Designing a minibinder against UreE

A protein surface made of exposed strands is an awkward thing to grip. On the urease accessory protein UreE, the site considered here mixes isoleucines and a glycine with arginines, a lysine and a glutamate. A binder has to cover the nonpolar parts while leaving the nearby charges either paired or in contact with water. Every structure and binding outcome below comes from computational prediction, and none has been measured at the bench.

The target sequence: MIIEEIVGNIANFSDSEKGKHMEKVYLENSDLVKRIQRVTTDHGNEIGIRLKQPIDLQYGDILYKDDKNMIVVDVNSEDLLVIKPRTLQEMGDIAHQLGNRHLPAQFTETEMLVQYDYLVESLLKDLGIPYEHEDRKVNKAFRHIGHSHD

The starting minibinder, 73 residues long: SQAEREEELRRINEEIDYLINAIFITMMEMREEYKKYGSSGSSAFIAKMIALTRKIISLIKRLIAALRRRAQQ

The binder meets the site mainly through its first helix. Each variant makes three replacements in the parent, meaning the best design so far, so an outcome belongs to the whole set.

R10Q/E14F/F24Y changes two binder residues that only graze target H147, along with F24, which rests against target R38. The predicted verdict is strongly destabilizing for binding. No reliable bound arrangement emerges, so there are no new contacts to show which replacement is responsible.

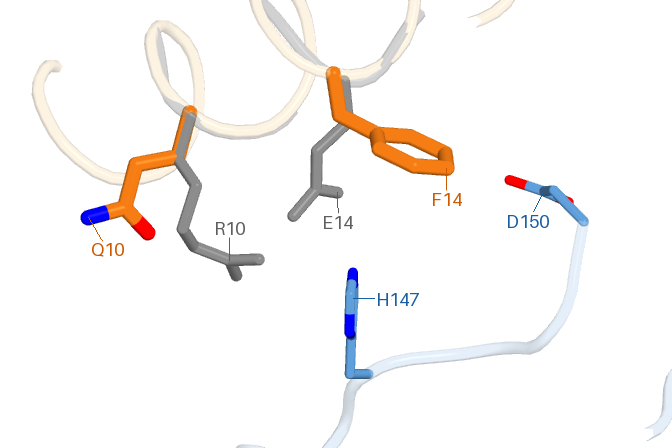
E14F and R10Q are laid onto the parent's pose near target H147 and D150, with old side chains in gray, new ones in orange and target residues in blue. Here and below, any dashes link polar atoms that lie close in one sampled model; only those that persist from model to model count as bonds in the text.

Y18M/I25F/E32W reaches the middle of the interface. Binder Y18 touches target I36, I25 sits among target I2, I36, Q37, G48 and R50, and E32 hydrogen bonds to the backbone of target M1. Applied to the parent, the set is predicted to yield a far looser binder. The complex cannot be placed with confidence. One possibility is that a phenylalanine ring is too bulky for the enclosed spot at position 25.

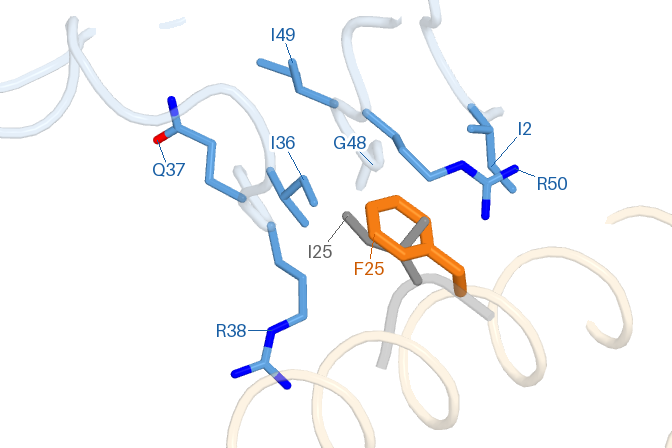
I25F is shown among target I2, I36, Q37, R38, G48, I49 and R50.

In T26I/M28L/E32R, the outgoing T26 brushes target R50, M28 lies over target R38, I47 and G48, and E32 bonds to target M1. In the modelled complex, this variant binds less favorably than the parent. I26 still only brushes R50, L28 shifts to target I2, and R32 leans on M1 without the hydrogen bond. Binder I25 also loses target I36 and Q37, and binder K55 is no longer close to R50, which suggests that the binder has slipped on the strands.

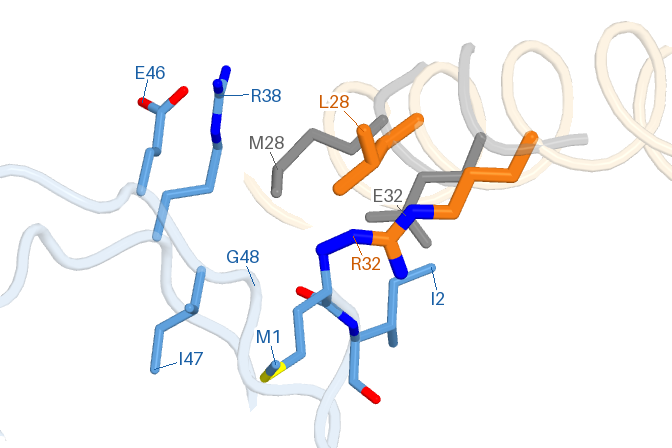
M28L and E32R are shown with target M1, I2, R38, E46, I47 and G48.

N21G/E29Q/E32L replaces N21, which lies against target I36 and Q37, and E29, which touches target I2 and forms a salt bridge with target R50. It also replaces E32, the partner of target M1. Should these be adopted, the target is expected to be held much more weakly. No dependable pose is found. Glycine tends to loosen a helix, and losing two carboxylates probably hurts beside an arginine-rich surface.

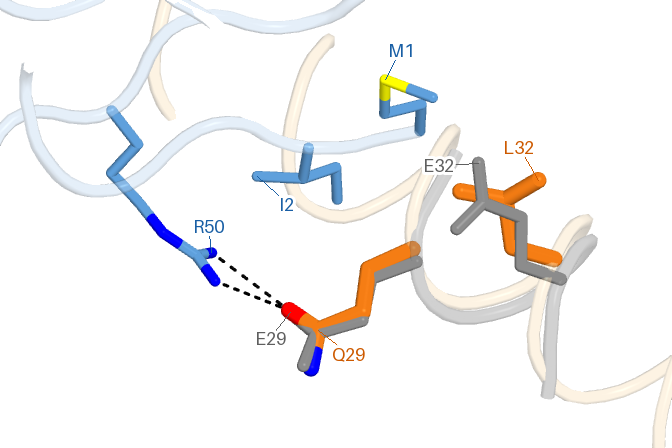
E32L and E29Q are shown beside target M1, I2 and R50.

F24Y/E29M/E32D alters the binder's ring on target R38, its salt bridge to target R50 and its hydrogen bond to target M1. The computed complex is much less tight than the parent's, and its geometry is uncertain. Methionine cannot pair with an arginine's charge, which is a plausible cost, though the other replacements may contribute.

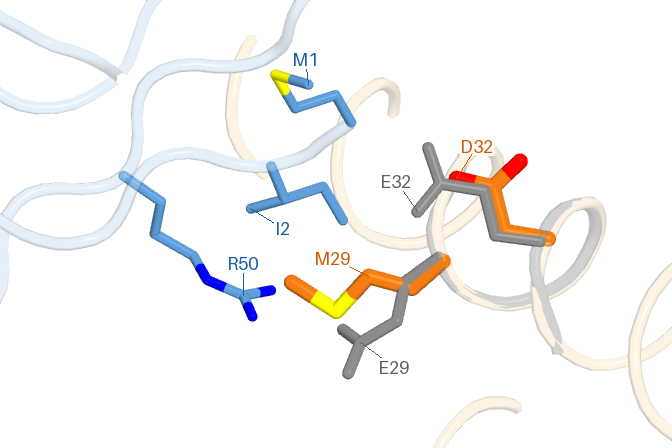
E32D and E29M are laid onto the parent's pose beside target M1, I2 and R50.

Q2E/L19N/M28I combines two binder positions that have no lasting target contact with M28, which covers target R38, I47 and G48. The predicted verdict is about neutral for binding, and the parent stays. I28 touches target I2, R38 and E46, and binder R31 gains a salt bridge to E46. Position 28 apparently accepts a shorter, branched side chain.

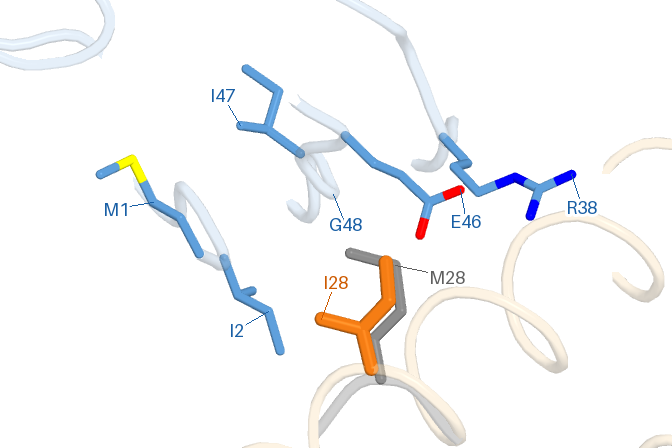
M28I is shown with target M1, I2, R38, E46, I47 and G48.

T26V/E32K/K55L changes two neighbors of target R50: T26, which skims it, and K55 on the second helix, which holds a like charge nearby. It also reverses the charge of E32 at target M1. These replacements are predicted to yield a much looser binder, with no trustworthy pose. Any relief from removing the repulsion seems to be outweighed, perhaps because lysine cannot accept a hydrogen bond as glutamate does.

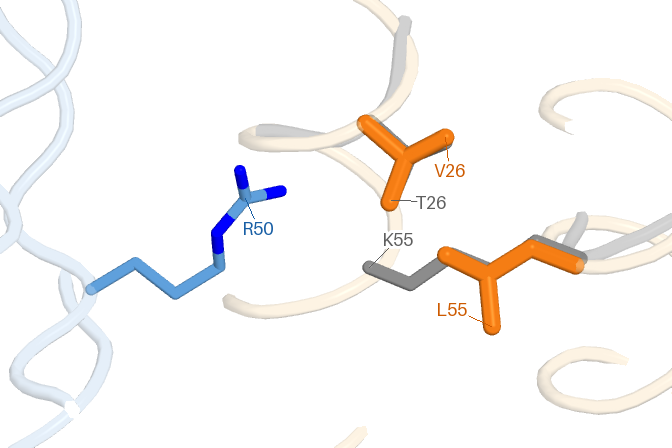
K55L and T26V are laid onto the parent's pose near target R50.

F24R/E29A/E32M replaces the binder residues that meet target R38, R50 and M1, respectively. In the modelled complex, the variant binds far less favorably than the parent and finds no convincing position on the target. Electrostatics offers a likely reason, since two negative charges disappear and a positive one arrives opposite R38.

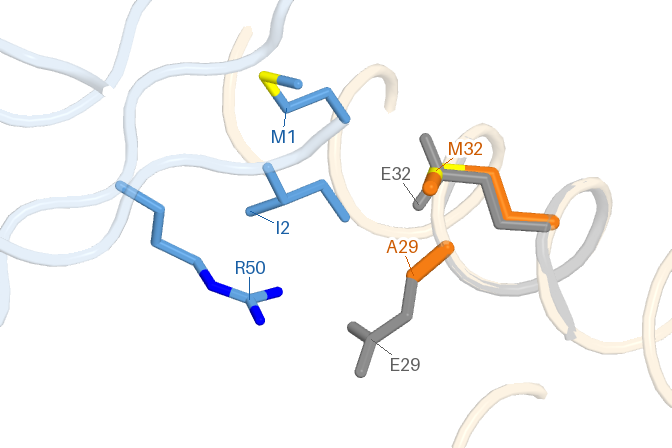
E29A and E32M are laid onto the parent's pose beside target M1, I2 and R50.

D17E/Y18H/I25F lengthens D17, which forms a salt bridge with target K34. It also replaces Y18 on target I36 and I25 in its niche around target G48. With this set adopted, the target is expected to be held far more weakly. The pose is too uncertain to read. Both variants carrying F25 have now fared badly, which fits crowding without proving it.

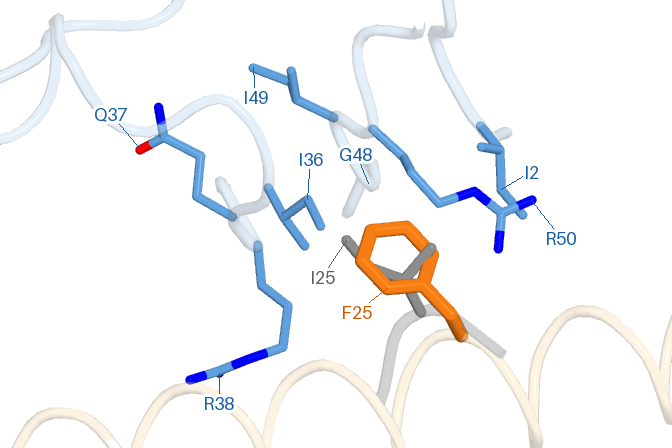
I25F is shown against target I2, I36, Q37, R38, G48, I49 and R50.

R10P/Y18M/F24P puts prolines at R10, which grazes target H147, and F24, which rests on target R38, with methionine replacing Y18 on target I36. The modelled complex is about as tight as the parent's, and the parent is kept. M18 and P24 retain those partners, while P10 has no steady contact. Binder D17 loses its salt bridge to target K34, and I25 loses I36. Proline usually disrupts helices, and the contacts do not explain this tolerance, but an aromatic ring seems unnecessary at 18 or 24.

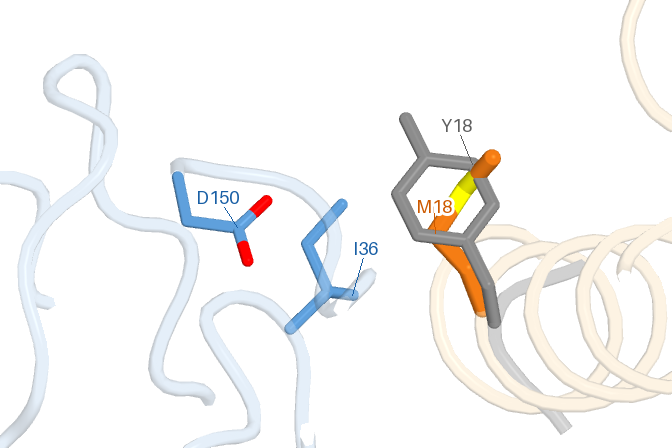
Y18M is shown with target I36 and D150.

R10K/E14D/E29D preserves every charge while shortening R10 and E14, both at the edge of target H147, and E29, which meets target I2 and R50. The predicted verdict is destabilizing for binding. D29 keeps its contact with I2 and its salt bridge, whereas K10 and D14 make no steady contact. Reduced reach may matter, although such faint lost contacts are a thin explanation.

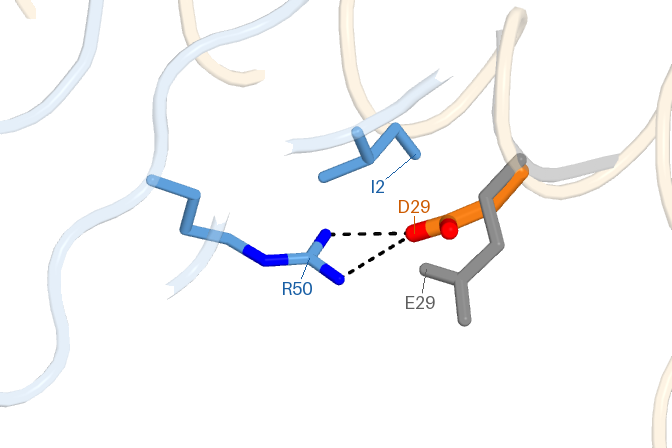
E29D is shown beside target I2 and R50.

E14D/D17A/E32D trims three acidic binder residues: E14 near target H147, D17 paired with target K34, and E32 bonded to target M1. Applied to the parent, it yields a looser binder in the prediction. D32 keeps the hydrogen bond, but D14 and A17 have no lasting partners, and binder N21 loses target Q37. A salt bridge forms between binder R31 and target E46, apparently without making up for these losses.

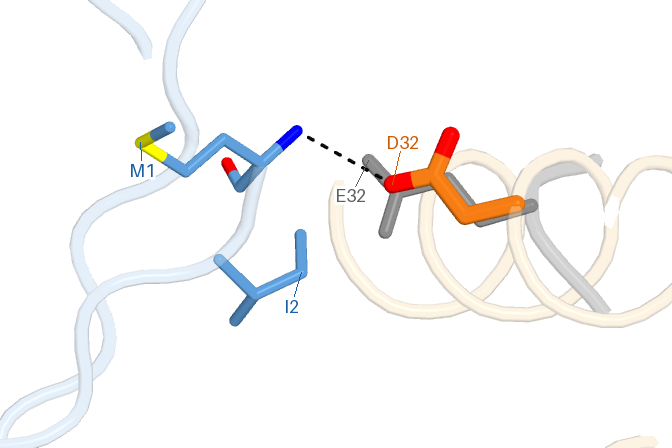
E32D is shown beside target M1 and I2.

F24L/I25V/M28I recasts the nonpolar center, where F24 lies on target R38, I25 sits among target I2, I36, Q37, G48 and R50, and M28 covers R38, I47 and G48. This variant is predicted to bind the target more favorably than the parent, and it becomes the new parent. L24 stays on R38, V25 keeps its predecessor's partners except I2, and I28 touches I2, R38 and I47. Binder R31 again pairs with target E46.

Compact aliphatic side chains may let the helix settle more snugly on the strands. Since M28I and the R31 salt bridge have both appeared without a gain, the benefit probably involves positions 24 or 25, or the combination.

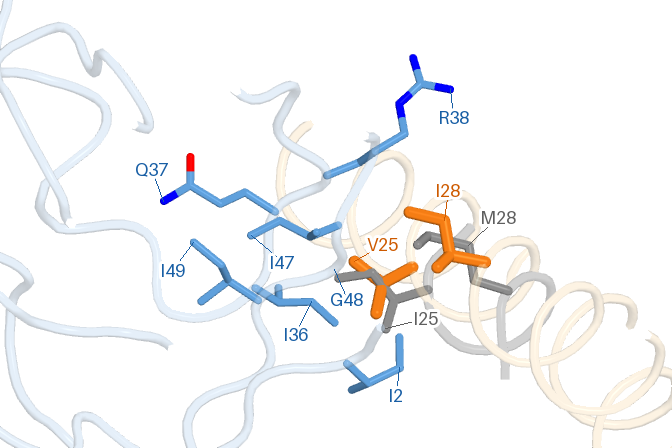
I25V and M28I are shown among target I2, I36, Q37, R38, I47, G48 and I49.

On this parent, D17Y/L24D/E32Y replaces the aspartate paired with target K34, the leucine on target R38, and the glutamate that touches and hydrogen bonds to target M1. Should it be adopted, the target is predicted to be held much more weakly. Y17 lies against K34 with a hydrogen bond in place of the salt bridge, and Y32 merely touches M1. D24 gains a salt bridge to R38, while binder N21 loses a hydrogen bond to that arginine's backbone. The new ion pair may not repay the cost of drawing a carboxylate out of water and giving up other polar contacts.

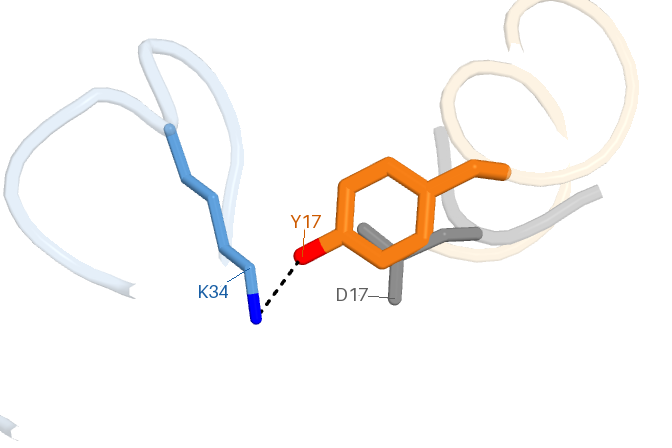
D17Y is shown beside target K34.

L19N/G38K/L59S changes binder L19 and G38 in the first helix and L59 in the second, none of which steadily touches the target. The computed complex is tighter than the parent's, so all three replacements carry forward. The new side chains make no steady target contact either. Elsewhere, binder R10 now meets target H144 and D17 lies against target K34, while V25 loses target R50 and E32 keeps only its hydrogen bond to target M1. The effect is presumably indirect, perhaps because lysine favors a helix more than glycine does, but the contacts do not settle it.

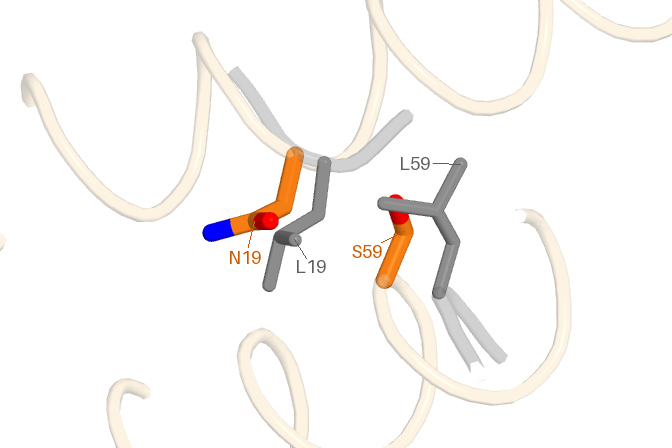
L19N and L59S are shown, with no target residue close enough to be drawn.

D17Y/N21K/I28L replaces D17 at target K34, N21 on target I36 and Q37, and I28 over target I2, R38 and I47. The predicted verdict is strongly destabilizing for binding, and the parent stays. No well-defined complex results. A long, positive lysine at 21 may fit poorly near target K34 and R38, though Y17 and L28 have each appeared before in a variant predicted to be weaker.

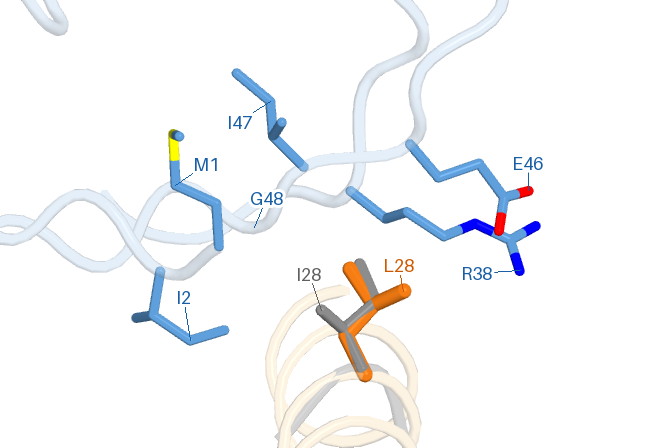
I28L is laid onto the parent's pose among target M1, I2, R38, E46, I47 and G48.

The best design overall carries F24L/I25V/M28I and L19N/G38K/L59S. It is predicted to bind far better than the starting design, with a confidently modelled interface.

Its sequence: SQAEREEELRRINEEIDYNINAILVTMIEMREEYKKYKSSGSSAFIAKMIALTRKIISSIKRLIAALRRRAQQ

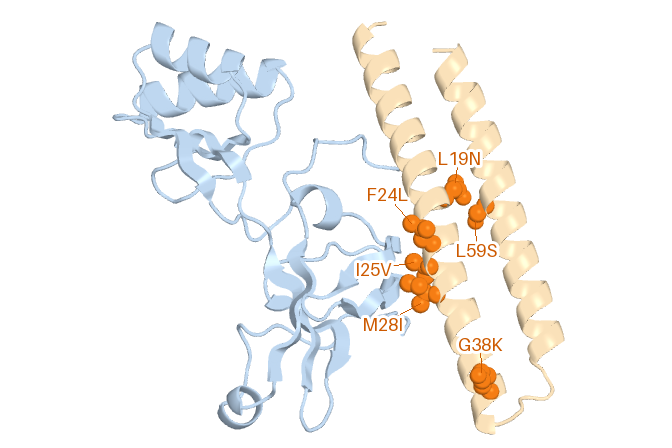
The whole final complex is shown with the target in pale blue, the binder in pale orange and side chains that differ from the start as orange spheres.

Against UreE, the predictions favor a helix with a compact nonpolar center. Binder L24 lies on target R38, V25 fits against target I36, Q37, R38 and G48, and I28 covers target I2, R38 and I47. Binder Y18 and N21 extend the cover over I36. Position 18 seems to accept methionine too, while 21 does best with its small, neutral asparagine among the residues tried.

Around that center, they favor complementary polar partners: binder D17 for target K34, E29 for target R50, R31 for target E46 and E32 for the backbone of target M1. Farther out, binder E7 hydrogen bonds to target H147, and R10 rests on target H144. Positions away from the interface also appear able to help.

The predictions disfavor sets that put phenylalanine at 25, leucine at 28, or tyrosine or a charge at 24, as well as every set that replaces D17, N21, E29 or E32. None of those replacements was tested alone, so the safest reading is the broad one: keep the center small and aliphatic, and keep the acidic side chains that flank it.